# Mutating a minibinder against a lysophospholipid acyltransferase family protein

The target was a lysophospholipid acyltransferase family protein from Verrucomicrobiales.

Target sequence: MAWTIRFRVEDRCGFTKQGGIGRPLIWCIWHNRMLALAMARVRVYPSRKGVVLTSASHDGAALASAVKVIGVGAVRGSTSRRGAAALKQMMRCLNDGLDVGVTPDGPRGPRYELNAGLLKLAQATGAPLMCFHARFEHALRLRTWDRFVIPLPFSKVHIVFDELLDVPRGLDDDSFEARRRDVEERMRAGVDDLDLPAHDHSRRKKNRRGGARRV

Starting binder sequence: MTEEEMKKELRELVYDLFELLDPEIGEERKRRLVKGYLEMFASFDPDMKLFYVLFLRVVVRPAKREQ

In silico complex, binder last:
Amino acid sequence: MAWTIRFRVEDRCGFTKQGGIGRPLIWCIWHNRMLALAMARVRVYPSRKGVVLTSASHDGAALASAVKVIGVGAVRGSTSRRGAAALKQMMRCLNDGLDVGVTPDGPRGPRYELNAGLLKLAQATGAPLMCFHARFEHALRLRTWDRFVIPLPFSKVHIVFDELLDVPRGLDDDSFEARRRDVEERMRAGVDDLDLPAHDHSRRKKNRRGGARRV
Amino acid sequence: MTEEEMKKELRELVYDLFELLDPEIGEERKRRLVKGYLEMFASFDPDMKLFYVLFLRVVVRPAKREQ
Repeated sequence: MAWTIRFRVEDRCGFTKQGGIGRPLIWCIWHNRMLALAMARVRVYPSRKGVVLTSASHDGAALASAVKVIGVGAVRGSTSRRGAAALKQMMRCLNDGLDVGVTPDGPRGPRYELNAGLLKLAQATGAPLMCFHARFEHALRLRTWDRFVIPLPFSKVHIVFDELLDVPRGLDDDSFEARRRDVEERMRAGVDDLDLPAHDHSRRKKNRRGGARRV
Repeated sequence: MTEEEMKKELRELVYDLFELLDPEIGEERKRRLVKGYLEMFASFDPDMKLFYVLFLRVVVRPAKREQ
């Protein structure tokens, strides 16, 4: 059945082709694109198995319950103290053939800043990174740290499965940081709201509507 | 959860969403937007219907009530 939201798919890695990619992937996803990703999963790639990293908080438990309904597992872990436990669990999931979704600017931002942990996971496992991008014809953008995106009905969402990236072992610190920056720039190039401020004092004095508008 | 219960909660979630984003939004525009989300919801299969309500609950109605 056709949805009132229409996906336009750009597939740069062969992800949606018959046969697909026969190995687990690490998905790089901005926190504010999680709804678009989940909807795209149901419409575009319902058969891939995977997990997402969620916090141990009450909100993380609720998120885990929601994604389970559409067949996505959750890794519940603490990243606050060390990260080693969550990393180890994600490595086990990849070794078991599951995709692993990571939001490298979450759960607390700043928006569109990519944490290095994603690259550490790719380096340690040899699993390819796939950047997921989404651009929206019309959407609500919440007044949150990430300006979370909820697509409007009767609109188009352009999604991209980007080319696969590797993070080799043996990089020195400068080379590793250059890779992190390259992935971050690629991820930022895929958004349609890079210039949208989190807070604008001049807009506040007039009206609060600016936060919901797309450009 | 029945489909009718999901539709009722979805209507409430979408209403709350627009109240939070634009408290000055007119009722007619709000009704059109709610109708659009309900039409989209009607097109979903059962798992997607449940997911959408649960996910919006996480986004729109933060953990409340403690208390």

Every structure and binding outcome below came from computation rather than experimental measurement.

Mutant 1. Once F51L and A63G were introduced, the binder was predicted to bind more weakly. In its third helix, F51 had reached target A38, A66, V67, V69 and I70, whereas the smaller leucine lost V67 and V69. Binder A63 had no lasting contact, and the glycine gained a backbone hydrogen bond to target D59. The broad nonpolar patch probably suited an aromatic ring better, although glycine may also have destabilized the helix. The starting design remained the running best.

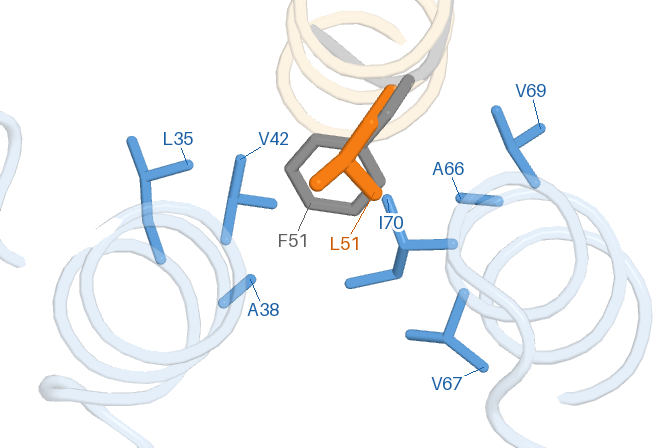
Binder mutation F51L beside target A38, A66, V67, V69 and I70, with the old side chain in gray, the new one in orange and target residues in blue. In every panel, a dashed line is a polar contact in that particular model; the description keeps to bonds found in a majority of the models.

Mutant 2. The L21I and D22P variant showed reduced binding in the prediction. Binder L21, at the end of the first helix, had lain against target L140 and L142 and made a backbone hydrogen bond to R143. Isoleucine kept only L140. Proline in the adjoining loop gained contact with target R143, but farther away, binder F44 and M48 both lost target W3. Both new residues restrict the backbone, which may have altered how the binder sat. Neither was kept.

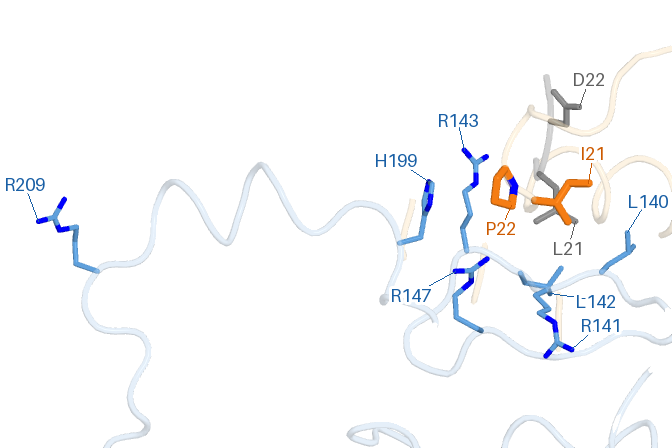
Binder mutations L21I and D22P with target L140, R141, L142 and R143.

Mutant 3. S43F and F44I left the binder's predicted hold on the target far looser than that of the running best. Binder S43, in the second helix, had touched target M1, and F44, in the following loop, had rested on target W3. The mutant could not be placed reliably, so its contacts were unknown. Crowding at position 43 and loss of aromatic packing at position 44 were both plausible causes. The pair was discarded.

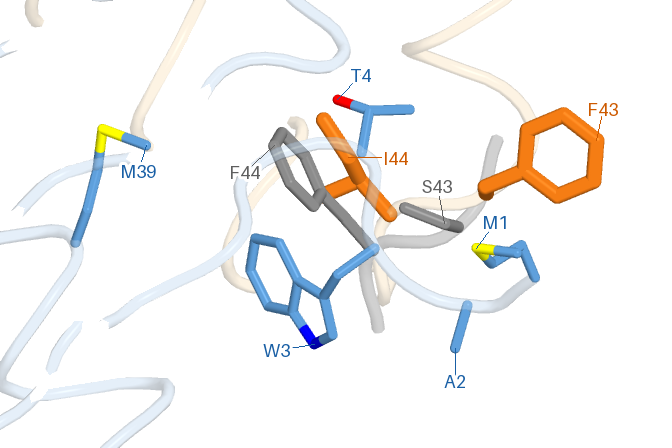
Binder mutations S43F and F44I with target M1, A2, W3, T4 and M39.

Mutant 4. F44Q with L50I was computed to be probably a worse binder. Glutamine lost the contact between binder F44 and target W3 and found no stable replacement. In the third helix, isoleucine only grazed target V69, against which L50 had packed. The binder shifted, and its D22 gained a salt bridge to target R147 while its S43 and M48 lost target M1 and W3, respectively. A polar amide was probably a poor substitute for a ring beside tryptophan, though L50I may have contributed. The running best stood.

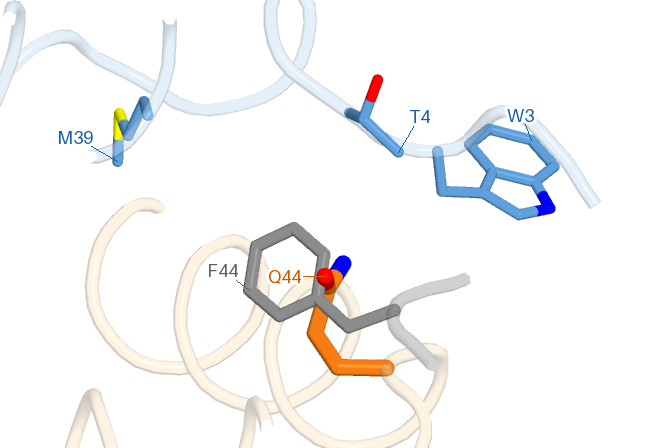
Binder mutation F44Q with target W3, T4 and M39.

Mutant 5. Under I25Q and Y37K, interaction with the target was predicted to be strongly disfavoured. Binder I25 lay in a loop without a regular target partner. Y37, in the second helix, had covered target I150, L152 and P153 and formed a hydrogen bond to the backbone of P151. No dependable arrangement emerged for the mutant. Placing a charged lysine against that nonpolar stretch was the likelier cause, but the two mutations were not separated, and both were dropped.

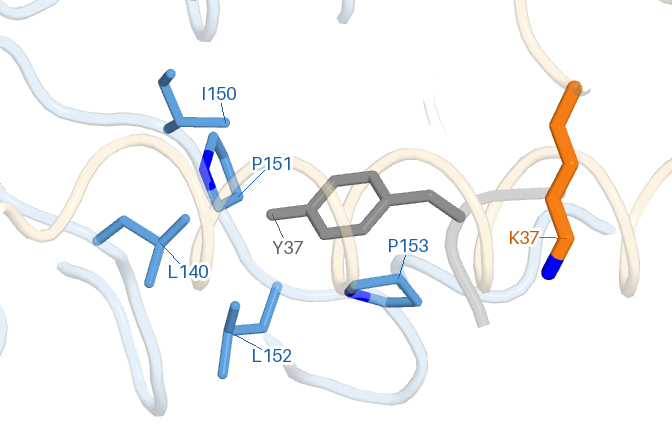
Binder mutation Y37K, laid onto the earlier design's pose, with target I150, P151, L152 and P153.

Mutant 6. Following S43D and L54V, the binder was expected to bind far less tightly. Binder position 43 exchanged target M1 for A2, while valine in the third helix still met target A66, as leucine had. These small contact changes did not explain so large a loss. Aspartate is costly to remove from water and valine is a poorer helix former than leucine, so either might have mattered. The starting design was retained.

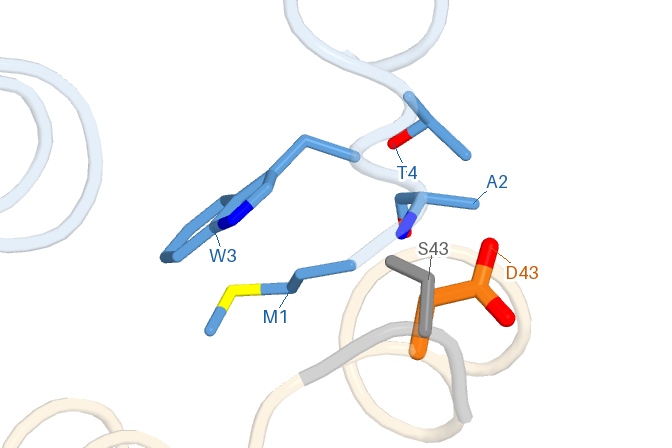
Binder mutation S43D with target M1, A2, W3 and T4.

Mutant 7. Once D45N and M48F were introduced, the design became a tighter binder in the prediction. Binder M48, in the third helix, had contacted target W3, M39 and V42, and the phenylalanine settled against A38, M39 and V42. Loop position 45, previously without a stable contact, now brushed target V42, while binder Y52 lost target M39. A rigid ring plausibly filled this hydrophobic surface better than flexible methionine, and removing the nearby charge may also have helped. Both mutations were carried forward in the new running best.

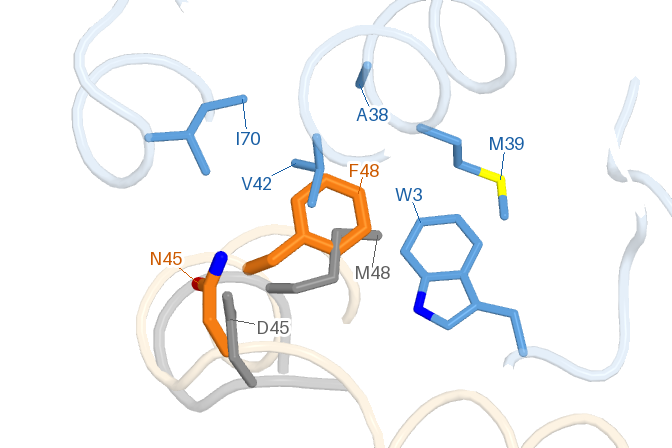
Binder mutations M48F and D45N with target W3, A38, M39, V42 and I70.

Mutant 8. The L21S and Y37F variant showed improved predicted binding. Binder F37 preserved the packing against target I150, L152 and P153 but gave up the hydrogen bond to P151. Serine at position 21 retained target L142 while losing L140 and R143, and binder L17 also lost target L140. The contacts alone did not account for the gain. Taken with Y37K, the result suggested that the ring at position 37 mattered more than its hydroxyl, although serine could have supplied the benefit. Both mutations joined D45N and M48F in the running best.

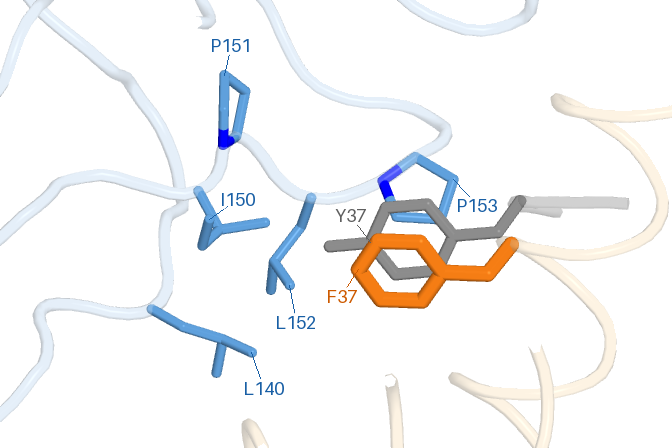
Binder mutation Y37F with target L140, I150, P151, L152 and P153.

Mutant 9. E39W and S43F left the modelled hold on the target much looser. In the binder's second helix, E39 had lain against target F154, and S43 against target M1 and W3. With two bulky rings in their place, no trustworthy complex was obtained. Every substitution of S43 so far had accompanied a large loss, which suggested a need for a small, uncharged residue, although each had come with another mutation. Neither change was adopted.

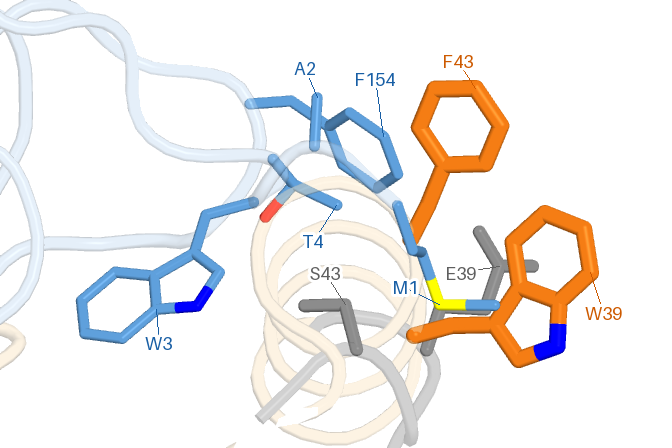
Binder mutations S43F and E39W, laid onto the earlier design's pose, with target M1, W3 and F154.

Mutant 10. R29H with L50R was probably a neutral change for predicted binding. Binder R29, in the second helix, had only skimmed target L152, so histidine gave up little in losing that contact. Arginine at position 50 still packed against target V69. Its long aliphatic stem presumably stood in for leucine while its charged tip remained in water. The running best was unchanged.

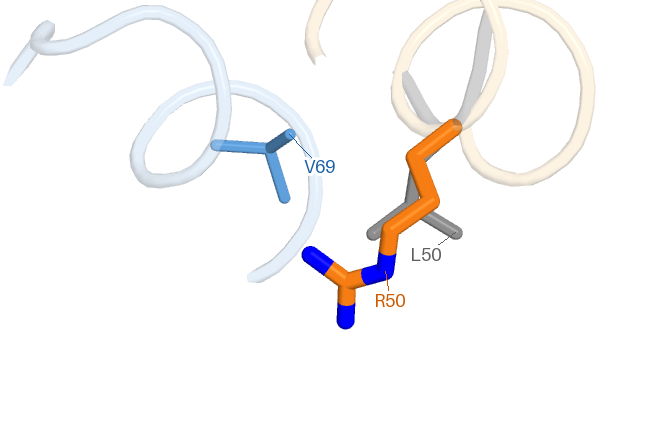
Binder mutation L50R with target V69.

Mutant 11. Under M40R and L50V, the computed interaction was heavily disfavoured. Binder M40, in the second helix, had nestled among target T4, I5, M39 and P153, and L50 had met target V69. The mutant had no reliable placement. Since position 50 had tolerated arginine, the likelier cause was a charge at the more enclosed, largely nonpolar position 40. Valine could not be excluded, however, as the similarly branched L50I had also accompanied a loss. Both mutations were discarded.

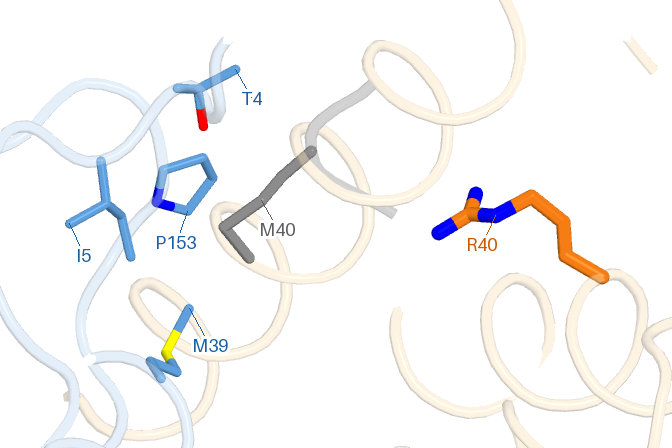
Binder mutation M40R, laid onto the earlier design's pose, with target T4, I5, M39 and P153.

Mutant 12. Following E24P and P62M, the binder was expected to bind about as tightly as the running best. Loop position 24 had no persistent target contact in either form, and methionine in the third helix touched target D59, as proline had. Binder D22 gained a salt bridge to target R143, while binder S21 traded target L142 for a backbone hydrogen bond to R143. These exchanges apparently brought little net benefit, and the mutations were not kept.

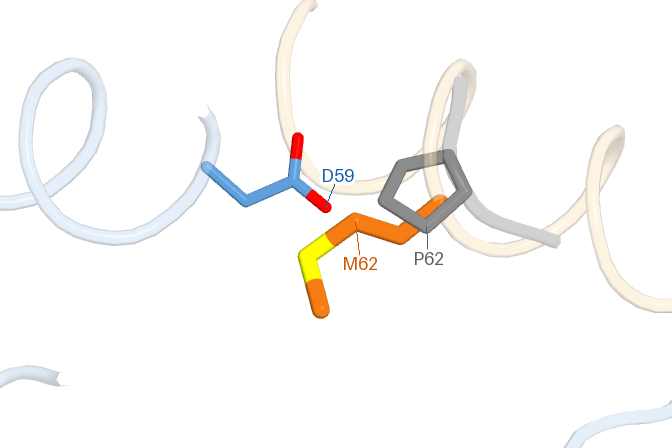
Binder mutation P62M with target D59.

Mutant 13. Once E19M and F44W were introduced, predicted binding became neither clearly tighter nor weaker. Binder position 19, in the first helix, lost a marginal contact with target R143. Binder F44 had met target W3 and M39, and tryptophan kept only M39. Elsewhere, binder E66 gained contacts with target T144 and the backbone of W145. Set beside F44I and F44Q, this suggested that position 44 accepted another aromatic residue more readily than a nonaromatic one. The running best stood.

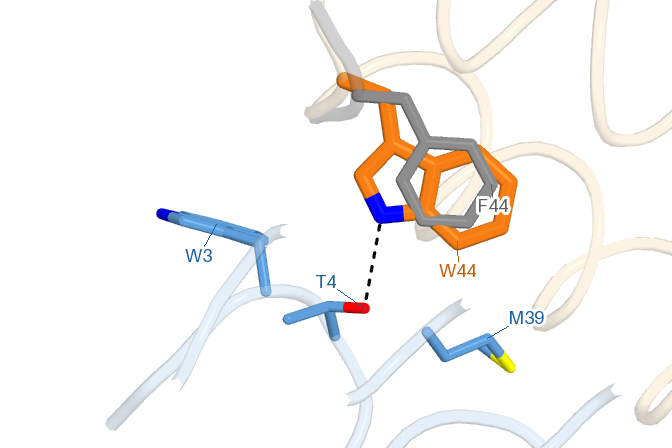
Binder mutation F44W with target W3, T4 and M39.

Mutant 14. The E19I and E24K variant showed essentially unchanged binding in the model. Binder position 19 went from a glancing contact with target R143 to a backbone hydrogen bond, and position 24 remained unengaged despite its reversed charge. Binder S21 and D22 gained contacts along target L140, R141 and R143, but binder M40 lost target T4 and P153, and binder F44 lost target M39. Gains in one region may have offset losses in the other. Neither mutation was carried forward.

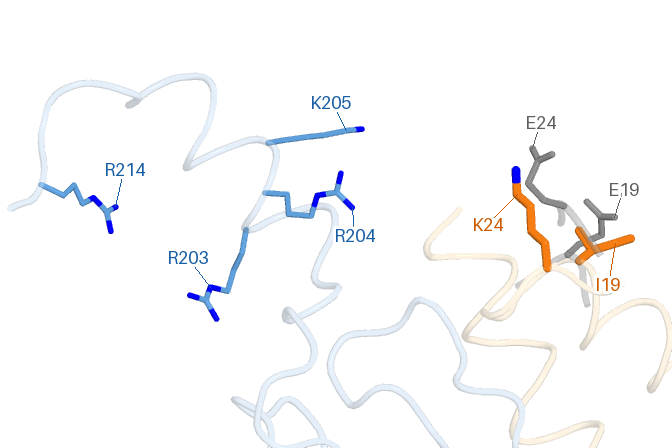
Binder mutations E19I and E24K with target R203, R204, K205 and R214.

Mutant 15. S21P and R29F left the predicted hold far looser than that of the running best. Proline lost the serine's contact with target L142, and phenylalanine lost the arginine's faint contact with target L152. The backbone hydrogen bond between binder L20 and target R143 also disappeared, as did the packing of binder L33 on target L152 and binder M40 on target M39. Proline lacks an amide hydrogen and may have distorted the end of the first helix, though R29F could have shared responsibility. Both were dropped.

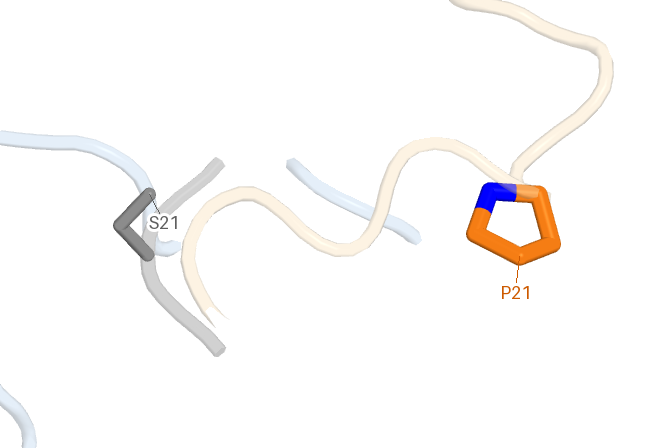
Binder mutation S21P, with the old binder laid onto the new pose and no target residue near enough to be drawn.

Mutant 16. E24H with P62R was computed to be probably neutral. Binder position 24 again found no steady partner. Arginine at position 62 kept the contact with target D59 and added a salt bridge to it. Binder S21 and D22 gained contacts with target R143, while binder V58 lost target L63. Surface charge pairs often repay little more than the cost of displacing water, which may explain why the bridge brought no evident advantage. The running best was retained.

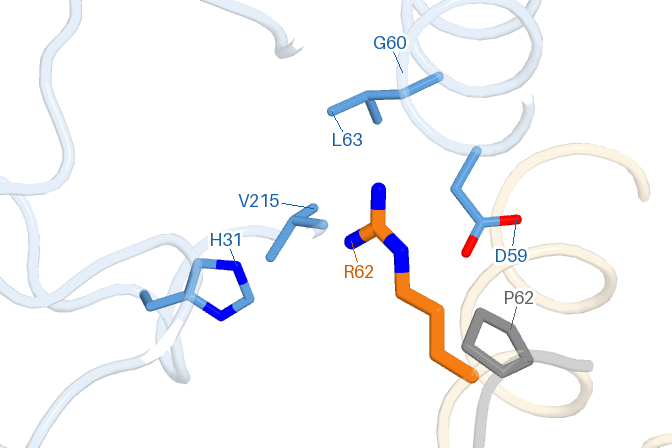
Binder mutation P62R with target H31, D59, G60 and L63.

Mutant 17. Under F18I and D47E, the predicted interaction was largely unaffected. In the binder's first helix, isoleucine scarcely reached target L140, on which F18 had rested. In the third helix, the longer glutamate packed against target V69, where aspartate had only brushed V69 and I70. Binder S21 and F37 both picked up target L140, perhaps compensating for the missing ring. Neither mutation was kept.

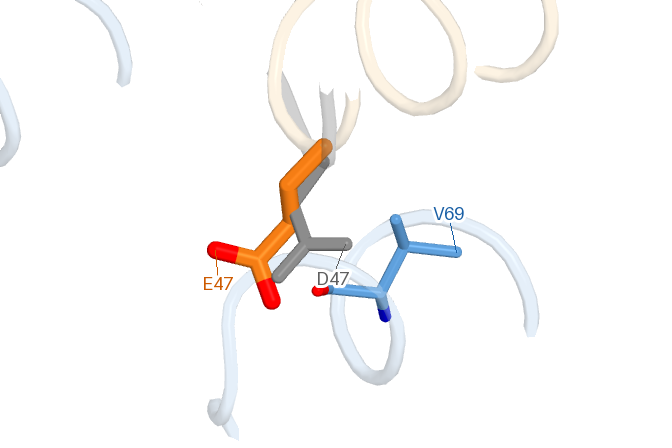
Binder mutation D47E with target V69.

The best design overall was mutant 8, which carried L21S, Y37F, D45N and M48F. It was predicted to bind far better than the starting design, and its interface was modelled with confidence.

Final binder sequence: MTEEEMKKELRELVYDLFELSDPEIGEERKRRLVKGFLEMFASFNPDFKLFYVLFLRVVVRPAKREQ

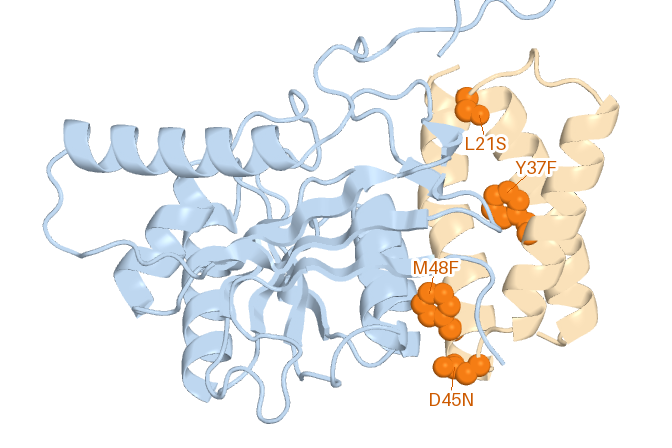
The whole final complex, with the target in pale blue, the binder in pale orange and the side chains that differ from the start as orange spheres.

For this target, the predictions favoured a broad hydrophobic face built around aromatic residues. In the binder's third helix, F48 covered target W3, A38, M39 and V42, F51 spanned target A38 and the patch from A66 to I70, and F55, which was never varied, met target M34, L35, L63 and F148. In the second helix, the preferred residues were a ring at position 37, against target I150, L152 and P153, and nonpolar methionine at position 40. Small, neutral serine at binder positions 21 and 43, an aromatic residue at 44 and uncharged asparagine at 45 completed the pattern. Because mutations always came in pairs, each preference remained an inference.

The predictions argued against a positive charge at binder positions 37 and 40, bulk or negative charge at 43, loss of the ring at 44 or 51, and proline at 21 or 22. Positions 19, 24 and 62 tolerated varied side chains, and mutants with added salt bridges brought no predicted gain. What the predictions favoured most was close nonpolar packing in the core of the interface, supported by undistorted helices.